# Replacements in a nanobody against a MarR family transcriptional regulator

Target, a MarR family transcriptional regulator: MIKLKRVYLDAEEEDGFRILVDRLWPRGISKEKAHLDLWLKEIAPSNEARKAFDHVPERFASFAKKYQQELSFEEEKTRAVSELTQLMKEHPVITFVYGAKNEHQNHAVVLKEFIEKEVYK

Starting nanobody, numbered sequentially along the chain: QWQLVESGGGLVQAGGSLRLSCTASGFTFSNAQMGWYRQTAGNEREWVAFITIDGSPDYADSVEGRFTISRDNAKNTVYLQMNSLKPEDTAVYYCAARISLRFDPSGLVYWGQGTPVTVSS

Backbone model:
Amino acid sequence: MIKLKRVYLDAEEEDGFRILVDRLWPRGISKEKAHLDLWLKEIAPSNEARKAFDHVPERFASFAKKYQQELSFEEEKTRAVSELTQLMKEHPVITFVYGAKNEHQNHAVVLKEFIEKEVYK
Amino acid sequence: QWQLVESGGGLVQAGGSLRLSCTASGFTFSNAQMGWYRQTAGNEREWVAFITIDGSPDYADSVEGRFTISRDNAKNTVYLQMNSLKPEDTAVYYCAARISLRFDPSGLVYWGQGTPVTVSS
């Protein structure tokens, strides 16, 4: 089971194994408060993809396509996806932790959908 | 050993068409996601299209509606049909393969040597 949670919300036991999926450390939060089990920055979108998106809602569909192809074919990301799928075998609940304000249009949403297709198809 | 061999590149006038082929050997082709990338001198490789193991295609915005990716698992071959070509499509085109992680957890990505495409005005 994969859950999504902003890093600024309190960690809960129900979160299971907590993975930060941002490339950069989120501003204004300590390691102690974040309660992360892993920082998997290698799985985050490229700087190119992030800058092209630039938080413009109309660009989210194009961003999602670009991030999905990065997850499929960039070796840094394919290795990170492989590590993540192994962790899913070991942990019944994994929470992707992210900094983005928009809870519906962010890379963690795209990542969750990608991983579920890799595992369940 | 893995091998990906592209063919079908060449010189074509704007508005014309080319069909690229990429023939694979050394792995179970039907278990691999396949993609096409392109690169101009001095720039990073740009994603063009990919096709999943079940045949679902997706495209970069710049080529959608003009390019069609397809696969023939019996021939271990992925194709890129390129129509309505523009001078901006001039690049070296590369085939990429990644075996689905449920069959090969390594996450390794394999690349062909590339086939040049030139679109003249």

All structures and binding effects described here are computed rather than measured.

## Step 1: Arg98Gln+Ser106Gln+Val109Arg

Q: Is Arg98Gln+Ser106Gln+Val109Arg favourable or unfavourable for binding?

A: Strongly unfavourable in the prediction, so the starting design remains the incumbent, the best so far. In the binder's CDR3 loop, Arg98 forms a salt bridge with target Glu118 and hydrogen-bonds to the backbone of target Ser72. Both Arg98 and Val109 rest against target Phe73 and Thr78, while Ser106 has no lasting contact. The variant cannot be placed reliably on the target, perhaps because it removes a paired charge and puts a new one beside an aromatic ring.

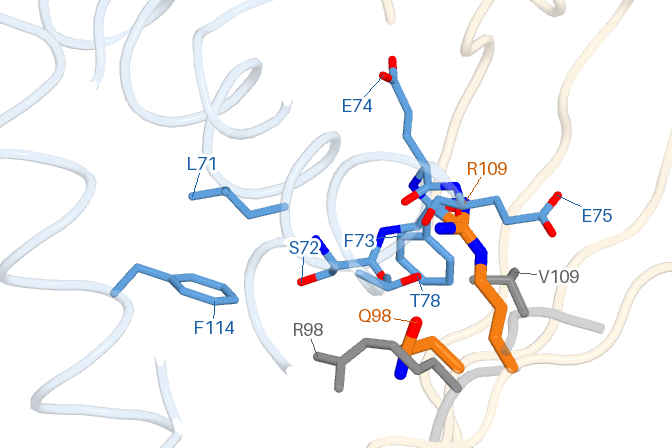
Arg98Gln and Val109Arg near target Ser72, Phe73 and Thr78, with old side chains gray, new ones orange and target residues blue. Each close-up shows one of several predicted models, with close polar atoms joined by dashes; a bond that most other predictions lack is treated as absent in the text.

## Step 2: Pro105His

Q: If the binder carried Pro105His, would its binding get stronger?

A: No, predicted binding stays about the same, and the incumbent is kept. Proline and histidine at this CDR3 position both hydrogen-bond to target Ser82 through their backbone, which probably explains why the exchange matters little.

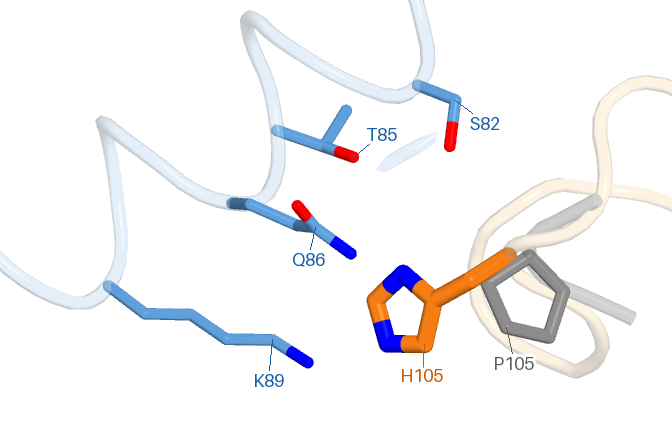
Pro105His beside target Ser82, Thr85, Gln86 and Lys89.

## Step 3: Phe50Arg+Asp58Trp+Arg102Asp

Q: Does Phe50Arg+Asp58Trp+Arg102Asp hurt binding?

A: Yes, it badly hurts modelled binding and is dropped. In the incumbent's CDR2, Phe50 lies against target Gln69 and Phe73, and Asp58 against target Lys65. In CDR3, Arg102 hydrogen-bonds to the backbone of target Lys121. No dependable complex emerges for the variant. A charge beside Phe73, extra bulk or the loss of a hydrogen-bond donor could each be responsible.

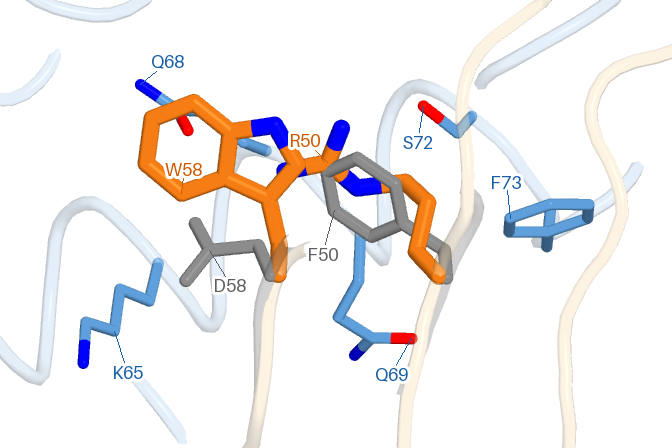
Phe50Arg and Asp58Trp overlaid on the earlier pose, near target Lys65, Gln69 and Phe73.

## Step 4: Arg98Gln+Gly107Ser+Leu108Ala

Q: What verdict would you give Arg98Gln+Gly107Ser+Leu108Ala?

A: Unfavourable; computed binding falls steeply, and the incumbent stands. Binder Gly107 makes a backbone hydrogen bond to target Thr78, whereas Leu108 has no stable partner. The variant's placement is uncertain. Sharing Arg98Gln with step 1 casts suspicion on losing the salt bridge to target Glu118, though neither step isolates that replacement.

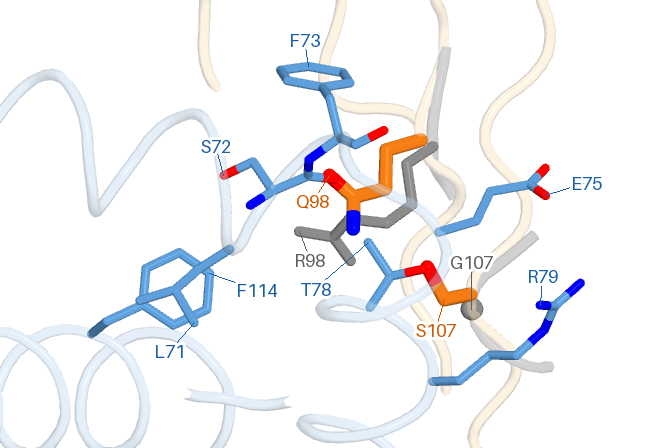
Arg98Gln and Gly107Ser overlaid on the earlier pose, near target Ser72, Phe73 and Thr78.

## Step 5: Gly35Leu+Asp58Glu+Arg102Glu

Q: Might Gly35Leu+Asp58Glu+Arg102Glu be expected to bind more poorly?

A: Yes, far poorer binding is expected, and the set is discarded. Gly35 in CDR1 only grazes target Phe73, while binder Asp58 and Arg102 meet target Lys65 and Lys121, respectively. Glutamates might seem to suit those lysines, but no convincing bound arrangement appears. Leucine may crowd its site, and Glu102 cannot donate arginine's side-chain hydrogen bond.

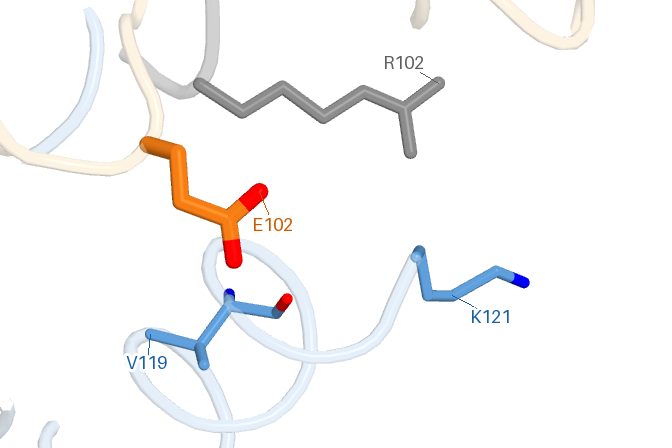
Arg102Glu overlaid on the earlier pose, near target Val119 and Lys121.

## Step 6: Leu101Phe

Q: Would you call Leu101Phe favourable or unfavourable for binding?

A: Favourable by prediction, and the variant becomes the incumbent. In CDR3, leucine touches target Val81 and makes a backbone hydrogen bond to target Glu118. Phenylalanine keeps both and also packs against target Thr78, Ser82, Phe114 and Glu118, suggesting that its broad ring better fills a partly hydrophobic hollow between helices.

Elsewhere, binder Phe50 reaches target Gln68. New hydrogen bonds join binder Ser100 to target Glu118, and the backbone of binder Tyr59 to target Lys65.

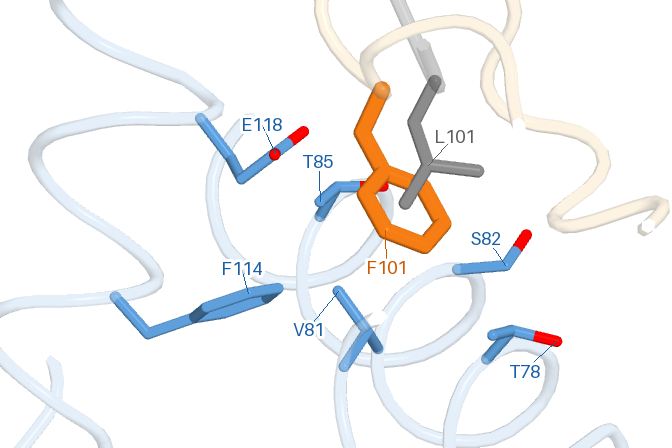
Leu101Phe among target Thr78, Val81, Ser82, Phe114 and Glu118.

## Step 7: Gln33His+Ala97Ile+Gly107Thr

Q: With Gln33His+Ala97Ile+Gly107Thr, would binding get stronger?

A: No, it is predicted to weaken greatly, so the incumbent stays. Gln33 in CDR1 hydrogen-bonds to target Glu118, Ala97 in CDR3 brushes target Phe73, and the Gly107 backbone bonds to target Thr78. The variant has no trustworthy fit to inspect, but enlarging two very small residues may distort CDR3.

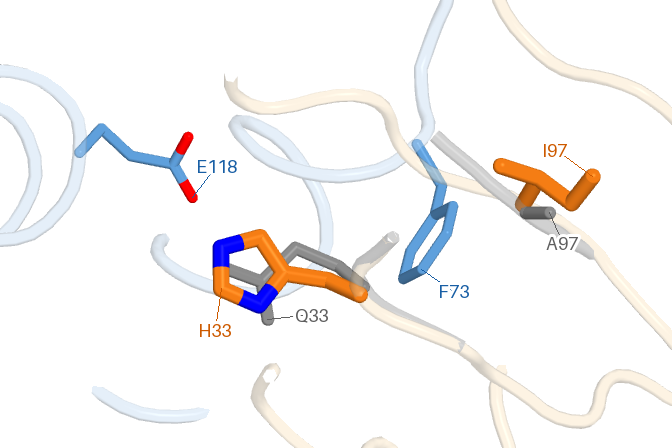
Gln33His and Ala97Ile overlaid on the earlier pose, near target Phe73 and Glu118.

## Step 8: Asp58Asn

Q: Does Asp58Asn hurt binding?

A: No, it helps modelled binding and joins Leu101Phe in the incumbent. The CDR2 aspartate lies against target Lys65 and forms a salt bridge with it. Asparagine, similar in size but neutral, only skims target Lys65 and Gln68. These contacts do not explain the gain.

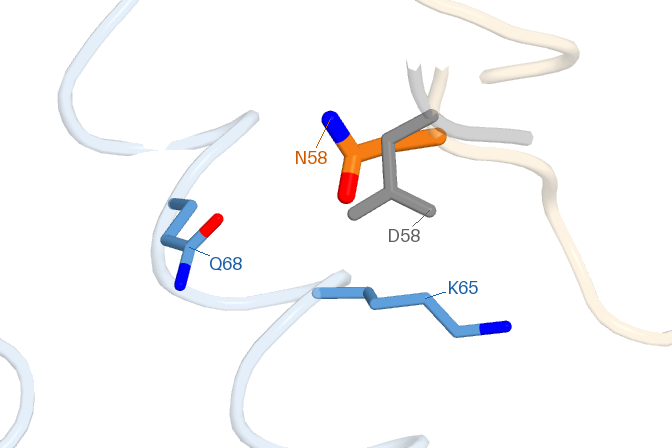
Asp58Asn beside target Lys65 and Gln68.

## Step 9: Gly35Ile+Phe101Ile+Arg102Ser

Q: What is your verdict on Gly35Ile+Phe101Ile+Arg102Ser?

A: Unfavourable; predicted binding drops sharply, and nothing is carried forward. The set adds bulk near target Phe73, removes the ring lying against target Val81 and Phe114, and shortens the side chain that holds target Lys121. Any of these could matter, and the new complex is too uncertain to say which.

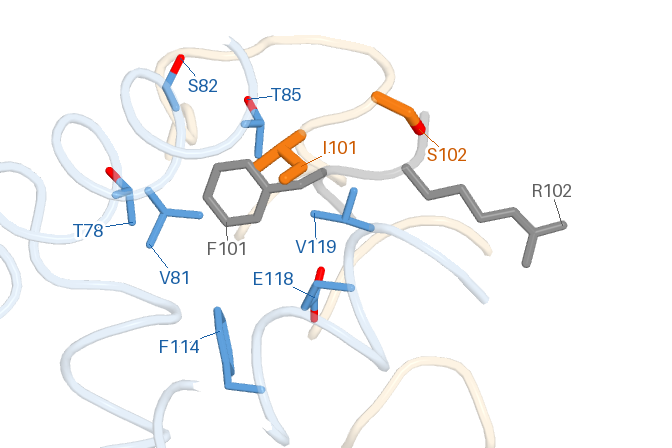
Phe101Ile and Arg102Ser overlaid on the earlier pose, near target Val81, Phe114, Glu118 and Val119.

## Step 10: Pro105Tyr

Q: Might the Pro105Tyr variant bind more poorly?

A: Yes, poorer binding is expected, so proline stays. Tyrosine preserves the backbone hydrogen bond to target Ser82 and adds packing against target Thr85 and Lys89. Binder Arg102 also gains a hydrogen bond to the backbone of target Lys117. The contacts leave the decline unexplained: touching more of the target need not improve a design.

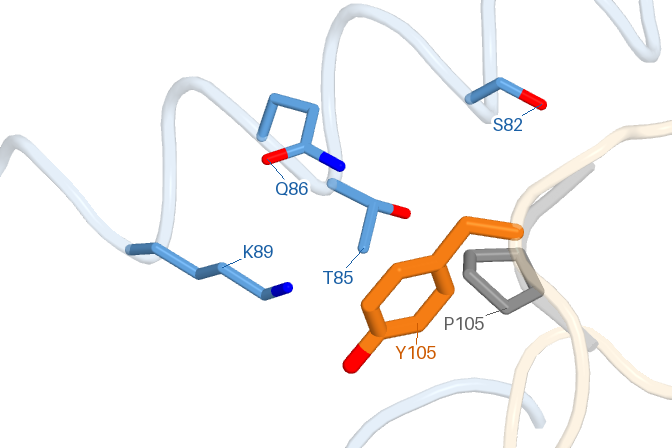
Pro105Tyr beside target Ser82, Thr85, Gln86 and Lys89.

## Step 11: Ala97Glu

Q: Is Ala97Glu favourable or unfavourable for binding?

A: Highly unfavourable, as computed, and alanine is retained. Binder Ala97 makes only glancing contact with target Phe73, yet with glutamate the binder finds no well-defined position. A longer, charged side chain probably fits poorly near that ring or disturbs the base of CDR3.

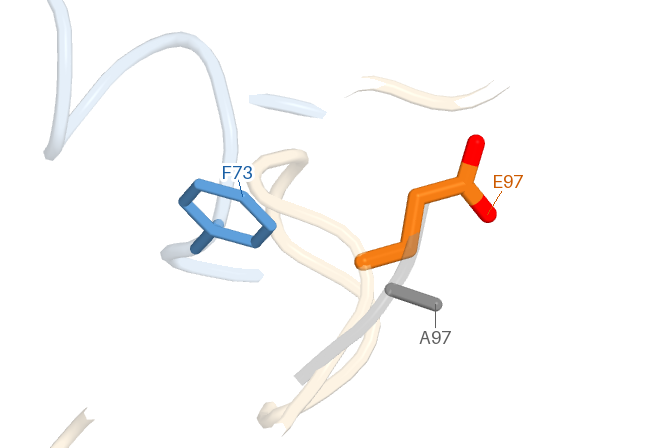
Ala97Glu overlaid on the earlier pose, near target Phe73.

## Step 12: Gly107Gln

Q: If the binder carried Gly107Gln, would it bind more strongly?

A: No, modelled binding weakens, and glycine is kept. Glutamine maintains the backbone hydrogen bond to target Thr78 and adds packing against target Thr78 and Arg79. However, binder Arg98 loses its salt bridge to target Glu118. Making room for a side chain here may shift the loop at the expense of a more valuable interaction.

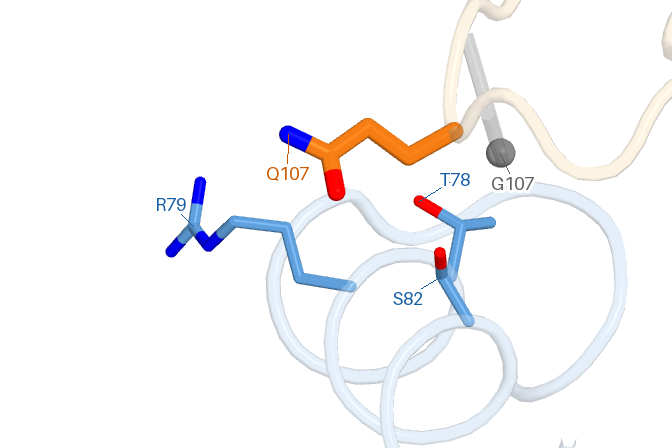
Gly107Gln beside target Thr78, Arg79 and Ser82.

## Step 13: Ala32Thr

Q: Does Ala32Thr hurt binding?

A: No, predicted binding is essentially unchanged, and the incumbent remains. Neither residue at this CDR1 position keeps in contact with the target, so the added hydroxyl and methyl groups presumably have nothing there to engage.

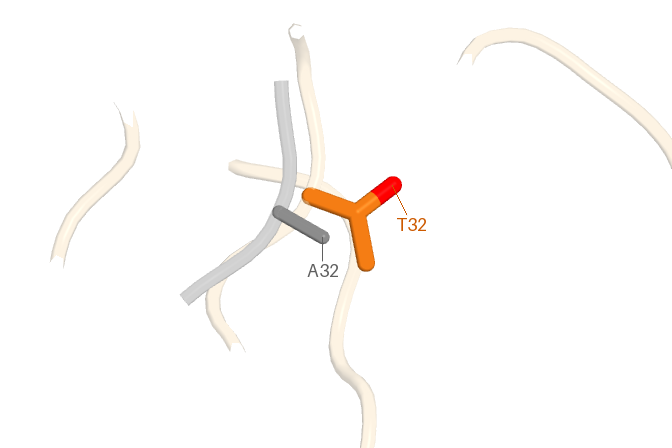
Ala32Thr, with no target residue close enough to draw.

## Step 14: Asp54Gly+Ser106Pro+Leu108Pro

Q: How would you judge Asp54Gly+Ser106Pro+Leu108Pro for binding?

A: Unfavourable; computed binding goes far down, and the set is dropped. Before and after, binder positions 54 and 108 lack lasting contacts, and 106 just brushes target Ser82. The losses appear at target Glu118, which gives up its salt bridge with binder Arg98 and its hydrogen bonds with Ser100 and the Phe101 backbone. Prolines restrict the backbone and may reshape CDR3, although Asp54Gly in CDR2 could also contribute.

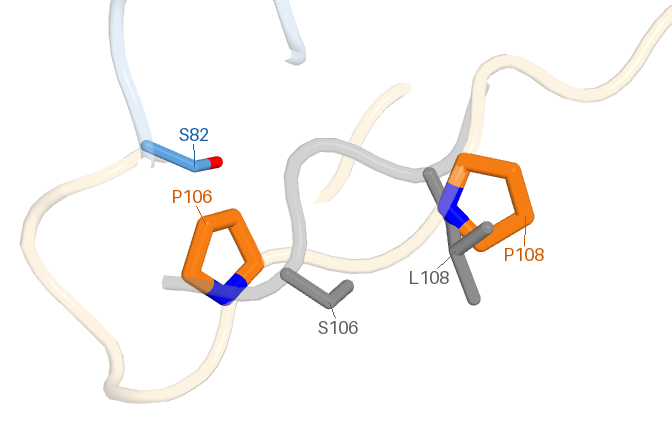
Ser106Pro and Leu108Pro, shown with target Ser82.

## Step 15: Leu108Gln

Q: Might Leu108Gln be expected to weaken binding?

A: No, similar binding is expected, and the incumbent is unchanged. Neither leucine nor glutamine engages the target steadily, which suggests why this CDR3 position accepts a polar side chain.

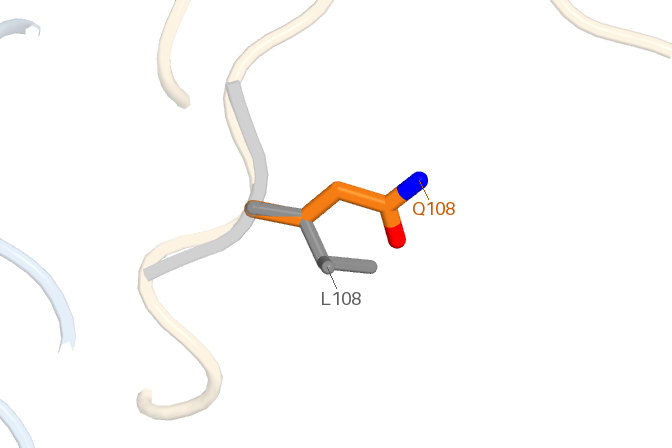
Leu108Gln, with no target residue near enough to show.

## Step 16: Gln33Val+Phe50Ile+Val109Ile

Q: Is Gln33Val+Phe50Ile+Val109Ile favourable or unfavourable for binding?

A: Favourable in the prediction, and all three enter the incumbent. Binder position 33 trades hydrogen bonds to target Ser72 and Glu118 for packing against target Phe73. Ile50 keeps phenylalanine's contacts with target Gln69 and Phe73 but loses Gln68. Ile109 keeps valine's contacts with target Phe73 and Glu75 and adds Thr78.

Elsewhere, framework Trp47 reaches target Lys66, and binder Asn58 settles against target Lys65, hydrogen-bonding to its backbone. Branched hydrophobic side chains plausibly enclose Phe73 more snugly, but no single replacement can take the credit.

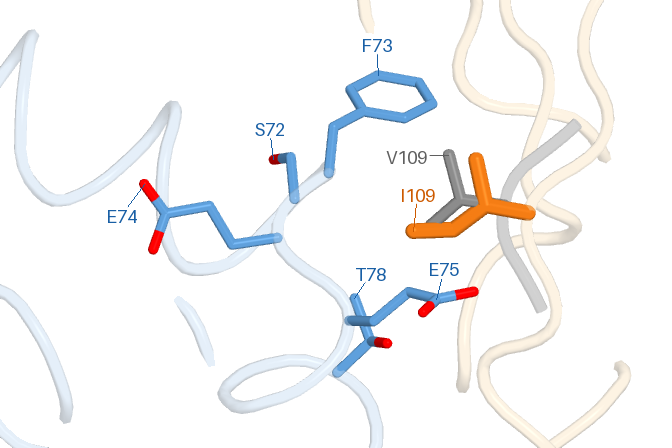
Val109Ile beside target Phe73, Glu75 and Thr78.

## Step 17: Gly35Ile

Q: If the binder carried Gly35Ile, would its binding get stronger?

A: No, predicted binding becomes much weaker, so glycine stays. Isoleucine presses against target Phe73, which glycine only grazes. Meanwhile, binder Trp47 loses target Lys66, Ile109 loses target Thr78, and Asn58 loses its hydrogen bond to target Lys65. The extra bulk may wedge the surfaces apart, which would also fit steps 5 and 9.

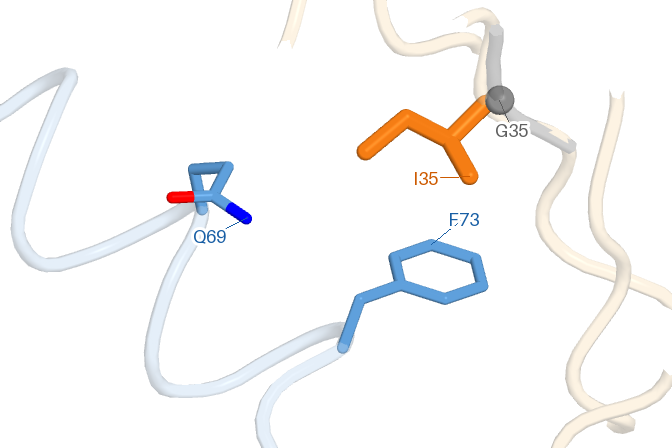
Gly35Ile beside target Gln69 and Phe73.

## The resulting design

The overall best carries Gln33Val+Phe50Ile+Asp58Asn+Leu101Phe+Val109Ile. It is predicted to bind far better than the start, with a confidently modelled interface.

Its sequence: QWQLVESGGGLVQAGGSLRLSCTASGFTFSNAVMGWYRQTAGNEREWVAIITIDGSPNYADSVEGRFTISRDNAKNTVYLQMNSLKPEDTAVYYCAARISFRFDPSGLIYWGQGTPVTVSS

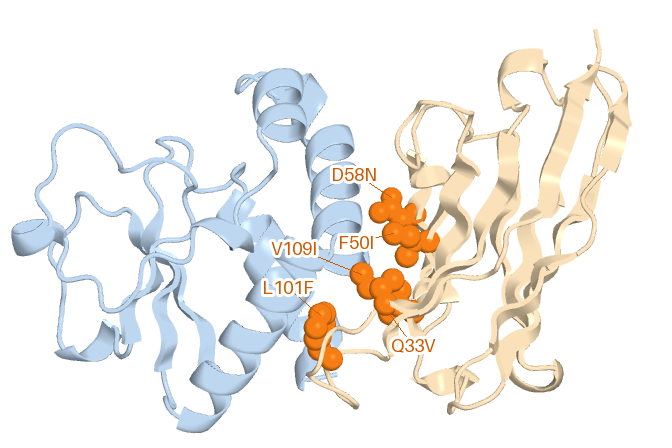
The whole final complex, with the target pale blue, the binder pale orange and side chains that differ from the start as orange spheres.

## What this target wants from a binder

The predictions favour a hydrophobic surround for target Phe73, supplied by binder Val33, Tyr37, Ile50, Ala96 and Ile109. They also favour an aromatic ring at binder position 101, against target Val81 and Phe114.

Polar contacts frame this packing. Target Glu118 pairs with the positive charge of binder Arg98 and hydrogen-bonds with Ser100 and the backbones of Phe101 and Arg102, while Arg102 also holds target Lys121. Near target Lys65, the models prefer neutral asparagine to aspartate at binder position 58, with framework Asp61 and Glu64 supplying salt bridges.

The predictions favour keeping binder Gly35, Ala97 and Gly107 small and avoiding tyrosine at 105. Less certainly, because the evidence comes from combined replacements, they discourage removing Arg98 or Arg102, placing arginine at 50 or 109, and introducing prolines at 106 and 108.